User: How does the starting nanobody sit on its target, a DUF1508 domain-containing protein from Alphaproteobacteria?

Target: MAAMTGVIRVCQEGRFRLYMADGRSELFILSRRAPLEPQDLEELARRKASVTVRCEDAPGRAARLAEDVTAAGTARR

Starting design: QVQLVESGGGSVQAGGSLRLSCAASGSISSNMAFGWFRQAPGKEREGVAALKPRLELAYYADSVKGRFTVSLDNAKNTVYLQMNSLKPEDTALYYCAAVDSRSRSVFKPEGYDYWGQGTQVTVSA

Predicted structure:
Amino acid sequence: MAAMTGVIRVCQEGRFRLYMADGRSELFILSRRAPLEPQDLEELARRKASVTVRCEDAPGRAARLAEDVTAAGTARR
Amino acid sequence: QVQLVESGGGSVQAGGSLRLSCAASGSISSNMAFGWFRQAPGKEREGVAALKPRLELAYYADSVKGRFTVSLDNAKNTVYLQMNSLKPEDTALYYCAAVDSRSRSVFKPEGYDYWGQGTQVTVSA
Repeated sequence: MAAMTGVIRVCQEGRFRLYMADGRSELFILSRRAPLEPQDLEELARRKASVTVRCEDAPGRAARLAEDVTAAGTARR
Repeated sequence: QVQLVESGGGSVQAGGSLRLSCAASGSISSNMAFGWFRQAPGKEREGVAALKPRLELAYYADSVKGRFTVSLDNAKNTVYLQMNSLKPEDTALYYCAAVDSRSRSVFKPEGYDYWGQGTQVTVSA
């Protein structure tokens, strides 16, 4: 299970792109197992919230499967 | 395995404020989502506000945006609904609801497993 932290700037339904501080971006599809809904992705993007995405390292796919998304900034306070 | 107890309801004049509390107890997980619903006589139960603490997200029905604020005190396991600029159409029985992990629609009652008994809010003109 890999983890990536960044900001969601673009999403459509369960598909989203995560922009990381080092300039990379990665395309994800939200897993049906993830404990959140596509509406939550839209709201996180609107707020420009920093999030951590947990995914499988599964080669051969155009997009990574996001198994979880959590707020990243809460632990710093 | 989760119990919810609402409090803070009452009567207030239009323009006034009230804060509802929902004390949660039992097997509360970090994945809990919470909702506030209301039901006026002759109407269906409608979603008012929802909170997904793990995502740090709050949702509001259009009719209450800018007037109502939902929050959580983790130390007390208590969800609050701060209601400002109250209007007579806000008169209703207000319910707290909770679900573990998933809520497919934050404003649909079917998305929640646990419910409180409700607290009455009456707003007079």

Model: Mainly through CDR2, which lies against the target's helix around D40 to R47 and the strand from D68 to A71. CDR3 reaches the target's loop from R32 to E37. All structures and binding effects here are computed, not measured.

Numbering is sequential along each chain, rather than by an antibody scheme. Mutations name binder residues, and their contact partners belong to the target. Each mutant is built on and compared with the template, the best design so far.

User: Binder Y59 hydrogen-bonds to D40 and rests on E43, R102 bonds to the backbone of R32 and A34, and R104 lies against E37. After Y59N/R102V/R104K, is the target bound more or less avidly?

Model: Less avidly, the predictions suggest. K104 makes a backbone hydrogen bond to E37, but N59 only grazes E43, and V102 only grazes E37. The shorter side chains at 59 and 102 lose their hydrogen bonds, which probably explains the decline.

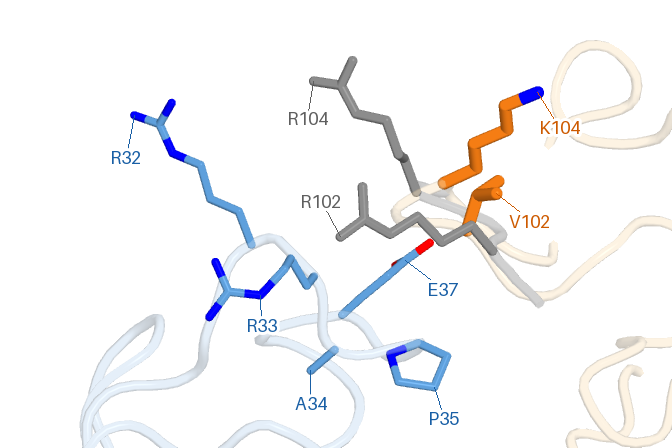
R102V and R104K by target R32, A34 and E37, with old side chains gray, new ones orange and target residues blue. In every panel, a dashed line is a polar contact in that particular model; the text goes by what most predictions agree on, which may be fewer bonds.

User: Binder L55 sits against L36 and D40, and L57 against D40, E43, L44 and R47. Explain what L55N/L57T/Y59N does.

Model: It severely impairs predicted binding. No reliable bound arrangement emerges. Replacing both leucines with smaller polar residues plausibly removes the cover over the target's L36 and L44, though the tyrosine is lost too.

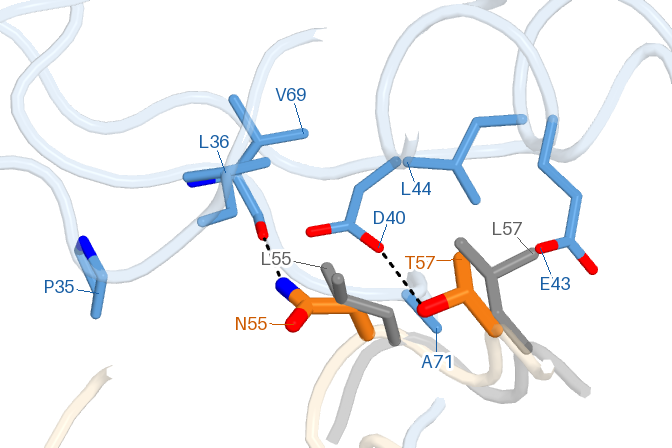
L55N and L57T near target L36, D40, E43 and L44.

User: Binder R54 forms a salt bridge with D68, leans on T70 and pairs backbones with A71, while S101 brushes P35. Is R54P/L55I/S101N deleterious?

Model: Yes, strongly so in the model. The binder's placement becomes uncertain. Proline has neither arginine's charge nor a backbone NH, and isoleucine branches closer to the backbone than leucine; either could unsettle CDR2.

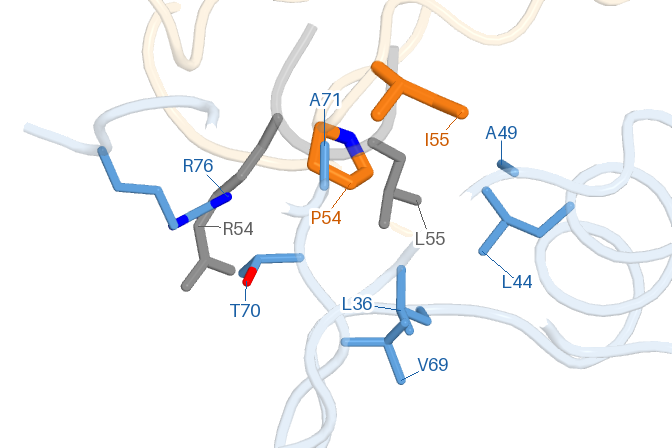
R54P and L55I near target L36, T70 and A71.

User: Binder K52 lies against D40 and forms a salt bridge with it. What is the expected effect of K52I/Y59V/R102P?

Model: It is expected to diminish binding greatly. There is no dependable complex to inspect, but neither isoleucine nor valine can satisfy D40's carboxylate, and proline cannot donate R102's hydrogen bonds.

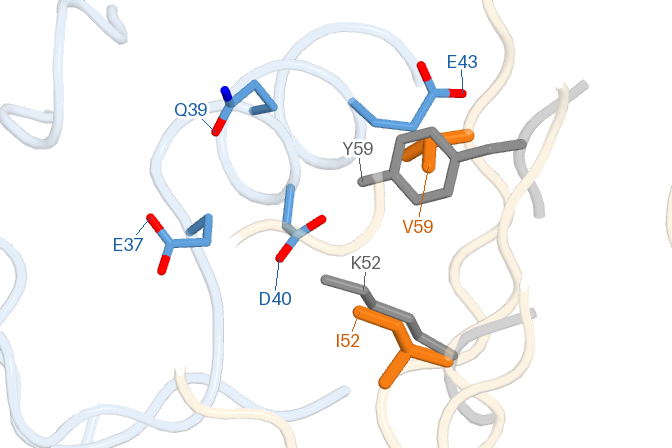
Y59V and K52I near target D40 and E43.

User: Binder A33 has no lasting contact, while R102 and R104 engage the target's loop. Does A33S/R102K/R104S bind more or less avidly?

Model: More avidly, by prediction, and it becomes the template. S33 stays off the target, K102 skims P35, and S104 makes a backbone hydrogen bond to E37. Binder L55 gains V69 and S103 gains P35, while R54 leaves T70. Smaller side chains may help CDR3 settle, but no single mutation can be credited.

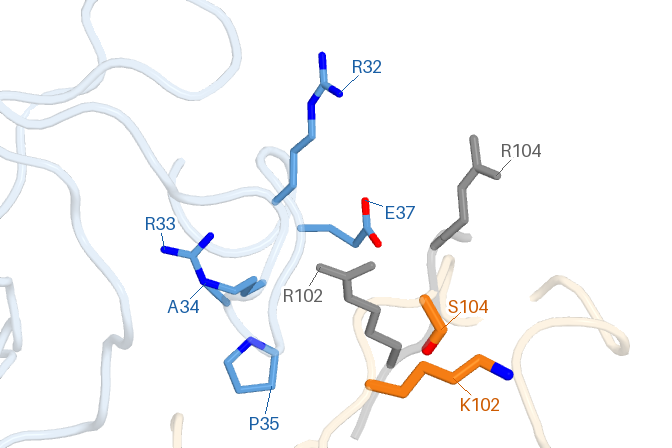
R102K and R104S near target R32, A34, P35 and E37.

User: Binder N31 and M32 make no steady contact, and E56 rests on A71 and T74. Explain what N31V/M32L/E56G does.

Model: It enhances predicted binding, so these mutations carry forward too. V31 remains out of contact and G56 just brushes R47, but binder L32 now meets P35, and S103 settles against E37. Leucine suits proline's nonpolar ring, and shedding a negative charge may help near this acidic site.

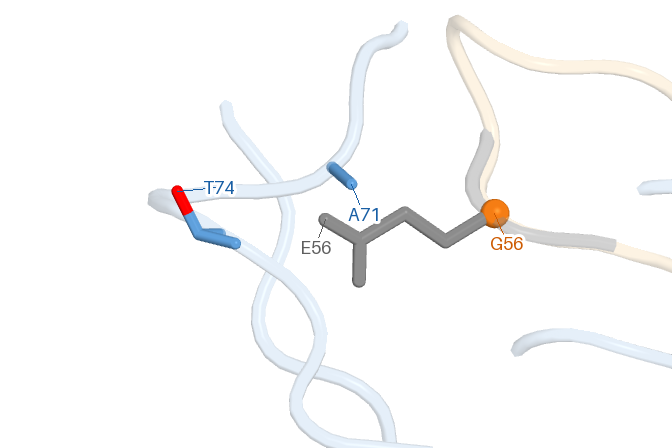
E56G near target A71 and T74.

User: Binder D100 has no steady partner, whereas S103 lies along P35, L36 and E37, hydrogen-bonding to the last. Is D100N/S103I deleterious?

Model: No, it is predicted to be advantageous, and becomes the template. N100 still lacks a partner and I103 hardly reaches E37. However, binder K102 now lies on P35 and bonds to the backbone of target R32 and A34. That reseating, or the removal of another negative charge, may account for the gain.

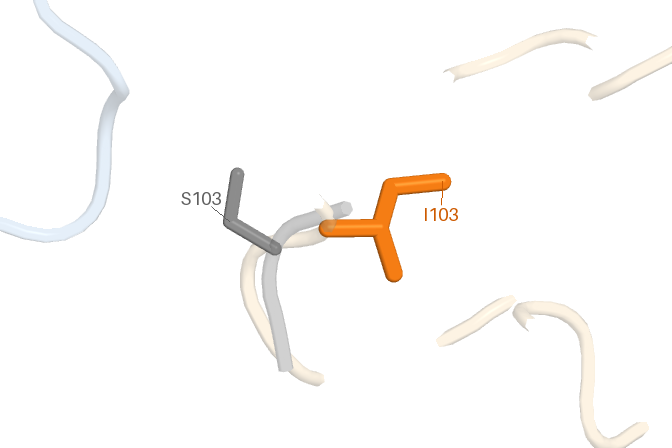
S103I, with the old binder laid onto the new pose and no target residue close enough to draw.

User: Binder L55 covers L36 and D40, A58 brushes R47, and Y59 bonds to D40. What is expected of L55V/A58S/Y59W?

Model: Greatly diminished binding is expected. No convincing placement is found. Valine shortens the reach at 55, and tryptophan is bulkier than tyrosine and lacks its hydroxyl, so keeping the general chemical character may not suffice.

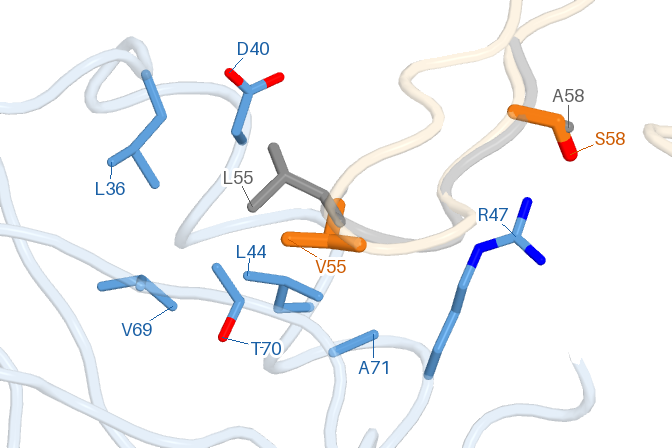
L55V and A58S near target L36, D40 and R47, with the mutant laid onto the template's pose.

User: Binder N100, E110 and G111 have no steady contacts. Does N100S/E110K/G111N bind more or less avidly?

Model: Apparently neither; predicted binding looks unchanged, and the template stays. The new residues also remain off the target, although binder K102 picks up E37. Even a charge reversal seems to matter little here, so extra positive charge is no general recipe.

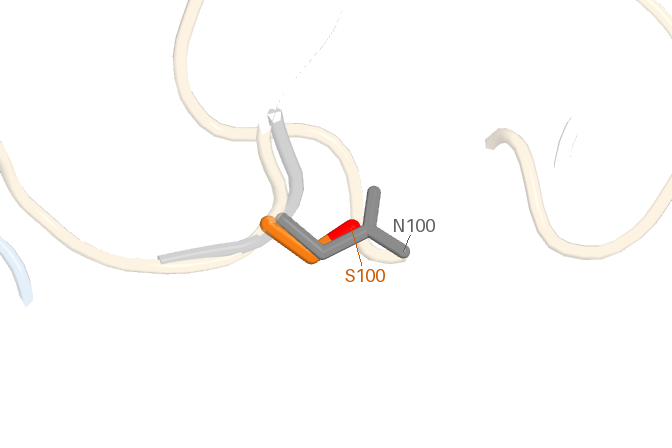
N100S, with no target residue close enough to draw.

User: Binder G56, A58 and S104 only graze A71, R47 and E37, respectively. Explain what G56W/A58S/S104R does.

Model: It leaves modelled binding about the same, and is not carried forward. W56 spreads over A71, A72, T74 and A75. Backbone hydrogen bonds link S58 to R47 and R104 to Q39, and binder K102 meets E37. The added contacts bring no evident benefit, perhaps because these positions are peripheral.

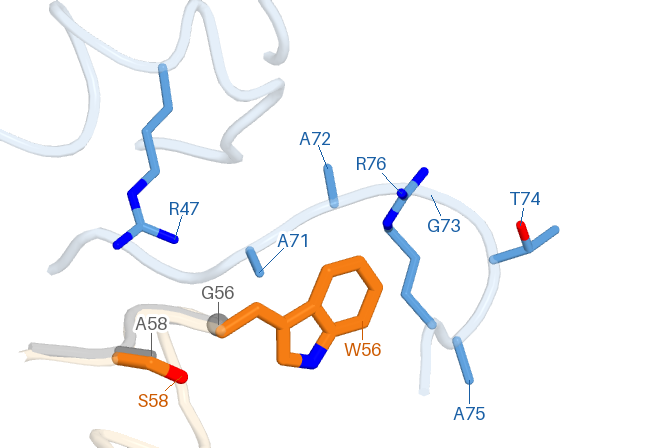
G56W and A58S near target R47 and A71 to R76.

User: Binder R54 holds D68 and A71, L55 covers L36 and D40, and S104 brushes E37. Is R54P/L55V/S104G deleterious?

Model: Yes, it is predicted to be highly deleterious. P54 lies on P35, and V55 keeps L36 while taking over the backbone pairing with A71. G104 makes a backbone bond to Q39, but binder L32 loses P35. CDR2 appears to have slipped, giving up the D68 salt bridge.

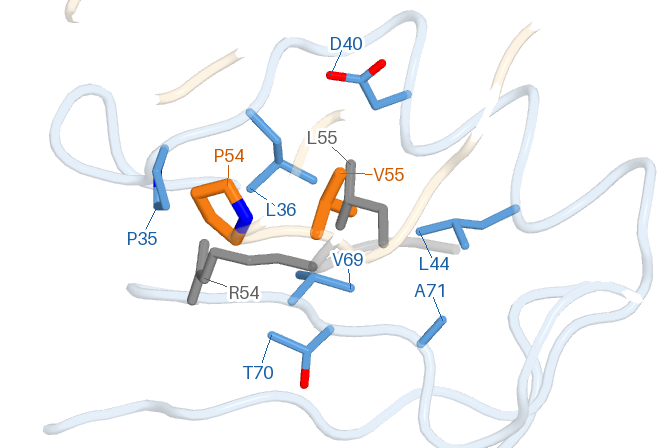
L55V and R54P near target P35, L36 and A71.

User: Starting again from R54 on D68 and A71, and L55 on L36 and D40, what is the expected effect of R54E/L55V?

Model: It is expected to diminish binding sharply. E54 retains the A71 backbone pairing but rests on R76, with no bridge to D68, which would repel it. V55 touches L36 and L44 but leaves D40. Backbone pairing evidently is not enough, though the two mutations' costs cannot be separated.

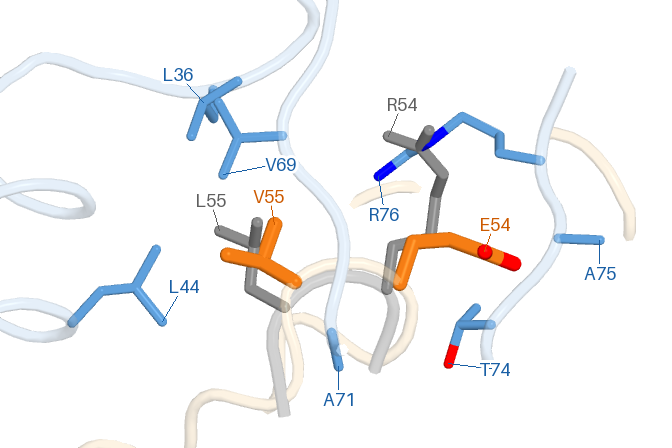
L55V and R54E near target L36, L44, A71 and R76.

User: Binder K52 and Y59 both engage D40, and A58 skims R47. Does K52V/A58S/Y59H bind more or less avidly?

Model: Far less avidly, by prediction. The complex cannot be modelled with confidence. A58S appears in an earlier neutral mutant, so suspicion falls on replacing D40's two partners.

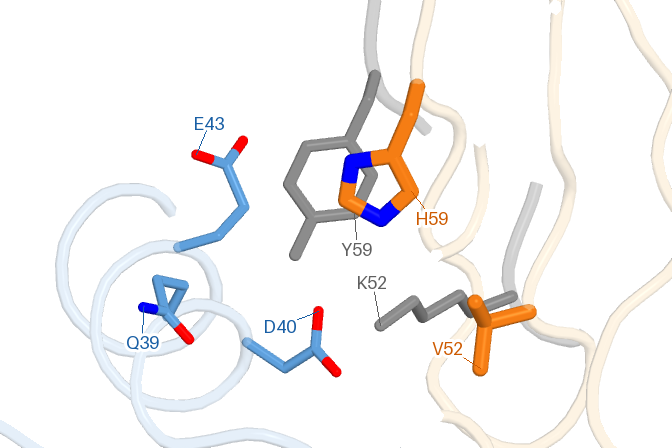
Y59H and K52V near target Q39, D40 and E43.

User: Binder I103 makes only glancing contact with E37. Explain what K52H/Y59N/I103R does, changing it along with those D40 partners.

Model: It badly impairs predicted binding. Again the binder has no trustworthy position. Histidine and asparagine are polar but shorter than the residues they replace, and histidine is mostly uncharged. D40 probably needs reach and charge as well as polarity.

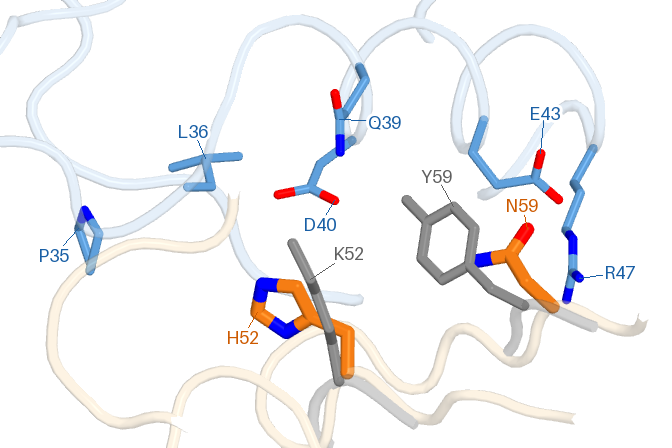
Y59N and K52H near target D40 and E43.

User: Binder Y59 contacts D40 and E43, and S104 brushes E37. K102 bonds to the backbone of target R32 and A34 and lies over P35 and L36. Is Y59R/K102H/S104T deleterious?

Model: Yes, severely, according to the model. R59 finds no steady partner despite the nearby acids. H102 keeps P35 and L36 but trades the backbone bonds for one to E37, which T104 also touches, and binder L32 loses P35. A positive charge seems no substitute for tyrosine's fit, although the change at 102 may share the blame.

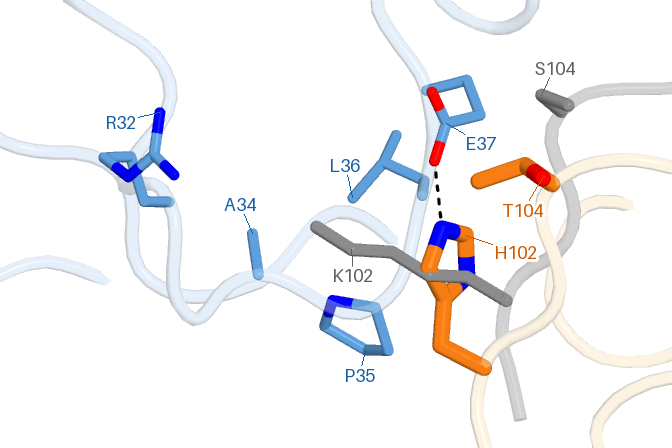
K102H and S104T near target R32, A34, P35 and E37.

User: Binder L57 nestles among D40, E43, L44 and R47, while A58 and S104 touch the target lightly. What is expected of L57I/A58S/S104T?

Model: It is expected to have little effect, so the template stands. I57 keeps the same partners, S58 skims E43 and R47, and T104 skims E37 and Q39. This helix face appears to accept either aliphatic side chain of that size.

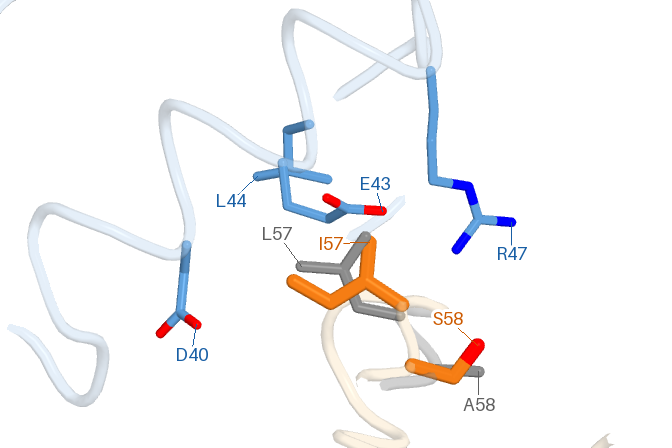
L57I and A58S near target D40, E43, L44 and R47.

User: Binder G56 grazes A71, beside L57 on the helix. Does G56R/L57Y bind more or less avidly?

Model: Much less avidly, the predictions say. R56 lies on A71 and T74 and bonds to the backbone of A72 and G73. Y57 hydrogen-bonds to E43 and R46 and keeps R47, but abandons D40 and L44. Since bulky tryptophan is tolerated at 56, the likelier cause is that tyrosine does not fit leucine's seat.

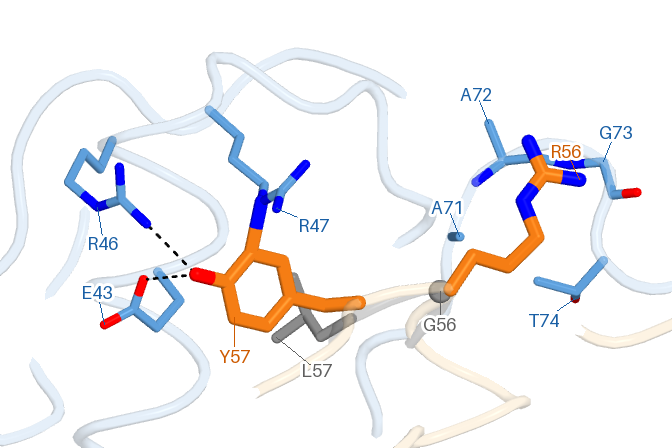
L57Y and G56R near target E43, R46, R47 and A71 to T74.

User: Binder L55 and L57 cover L36 and the helix, and K102 holds the loop backbone. Explain what L55F/L57Y/K102N does.

Model: It greatly impairs computed binding. No credible docking remains. Two aromatic rings may crowd the space the leucines fill, and asparagine lacks lysine's reach.

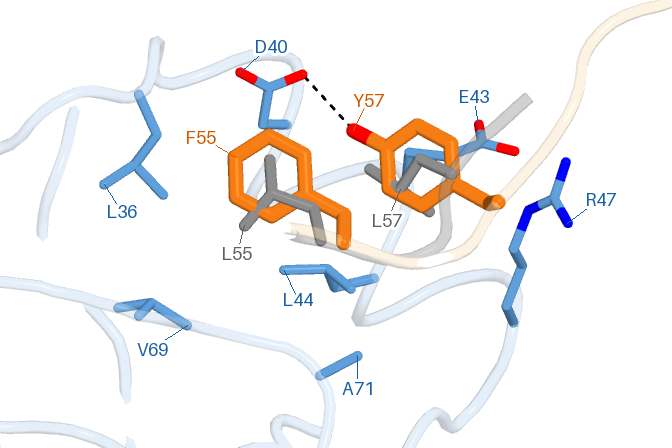
L55F and L57Y near target L36, D40, L44 and R47.

User: Which design is best overall?

Model: The template carrying N31V/M32L/A33S/E56G/D100N/R102K/S103I/R104S. It is predicted to bind far better than the start, with a confidently modelled interface.

Final design: QVQLVESGGGSVQAGGSLRLSCAASGSISSVLSFGWFRQAPGKEREGVAALKPRLGLAYYADSVKGRFTVSLDNAKNTVYLQMNSLKPEDTALYYCAAVNSKISSVFKPEGYDYWGQGTQVTVSA

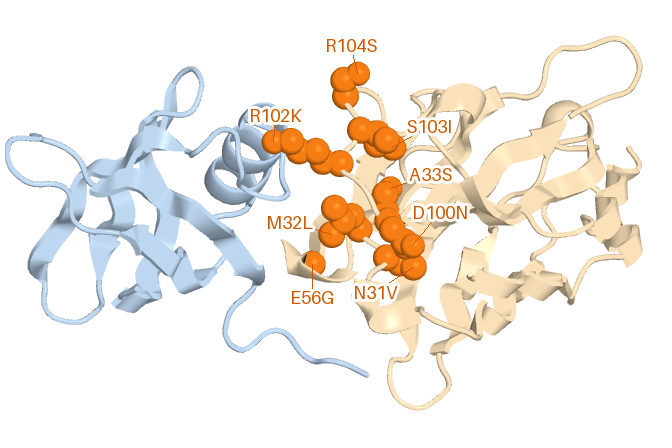
The final complex, with the target pale blue, the binder pale orange and side chains that differ from the start as orange spheres.

User: What does this target want from a binder?

Model: The predictions favor preserving the CDR2 core: K52 and Y59 to meet target D40, R54 to bridge to D68 and pair with the backbone of A71, leucine at 55 over L36, and leucine or isoleucine at 57 against L44 and the surrounding helix.

Around that core, they favor binder L32 on target P35, and long, positive K102 reaching the backbone of target R32 and A34. Binder positions 56, 58, 100, 104, 110 and 111 look more permissive.

They disfavor stripping D40 of its partners, proline or an acid at 54, and small polar or aromatic replacements for the leucines at 55 and 57. Even valine or isoleucine at 55 appears only in much poorer mutants. Because mutations come in groups, these preferences are inferences, but added contacts at the rim do not appear to make up for a disturbed core.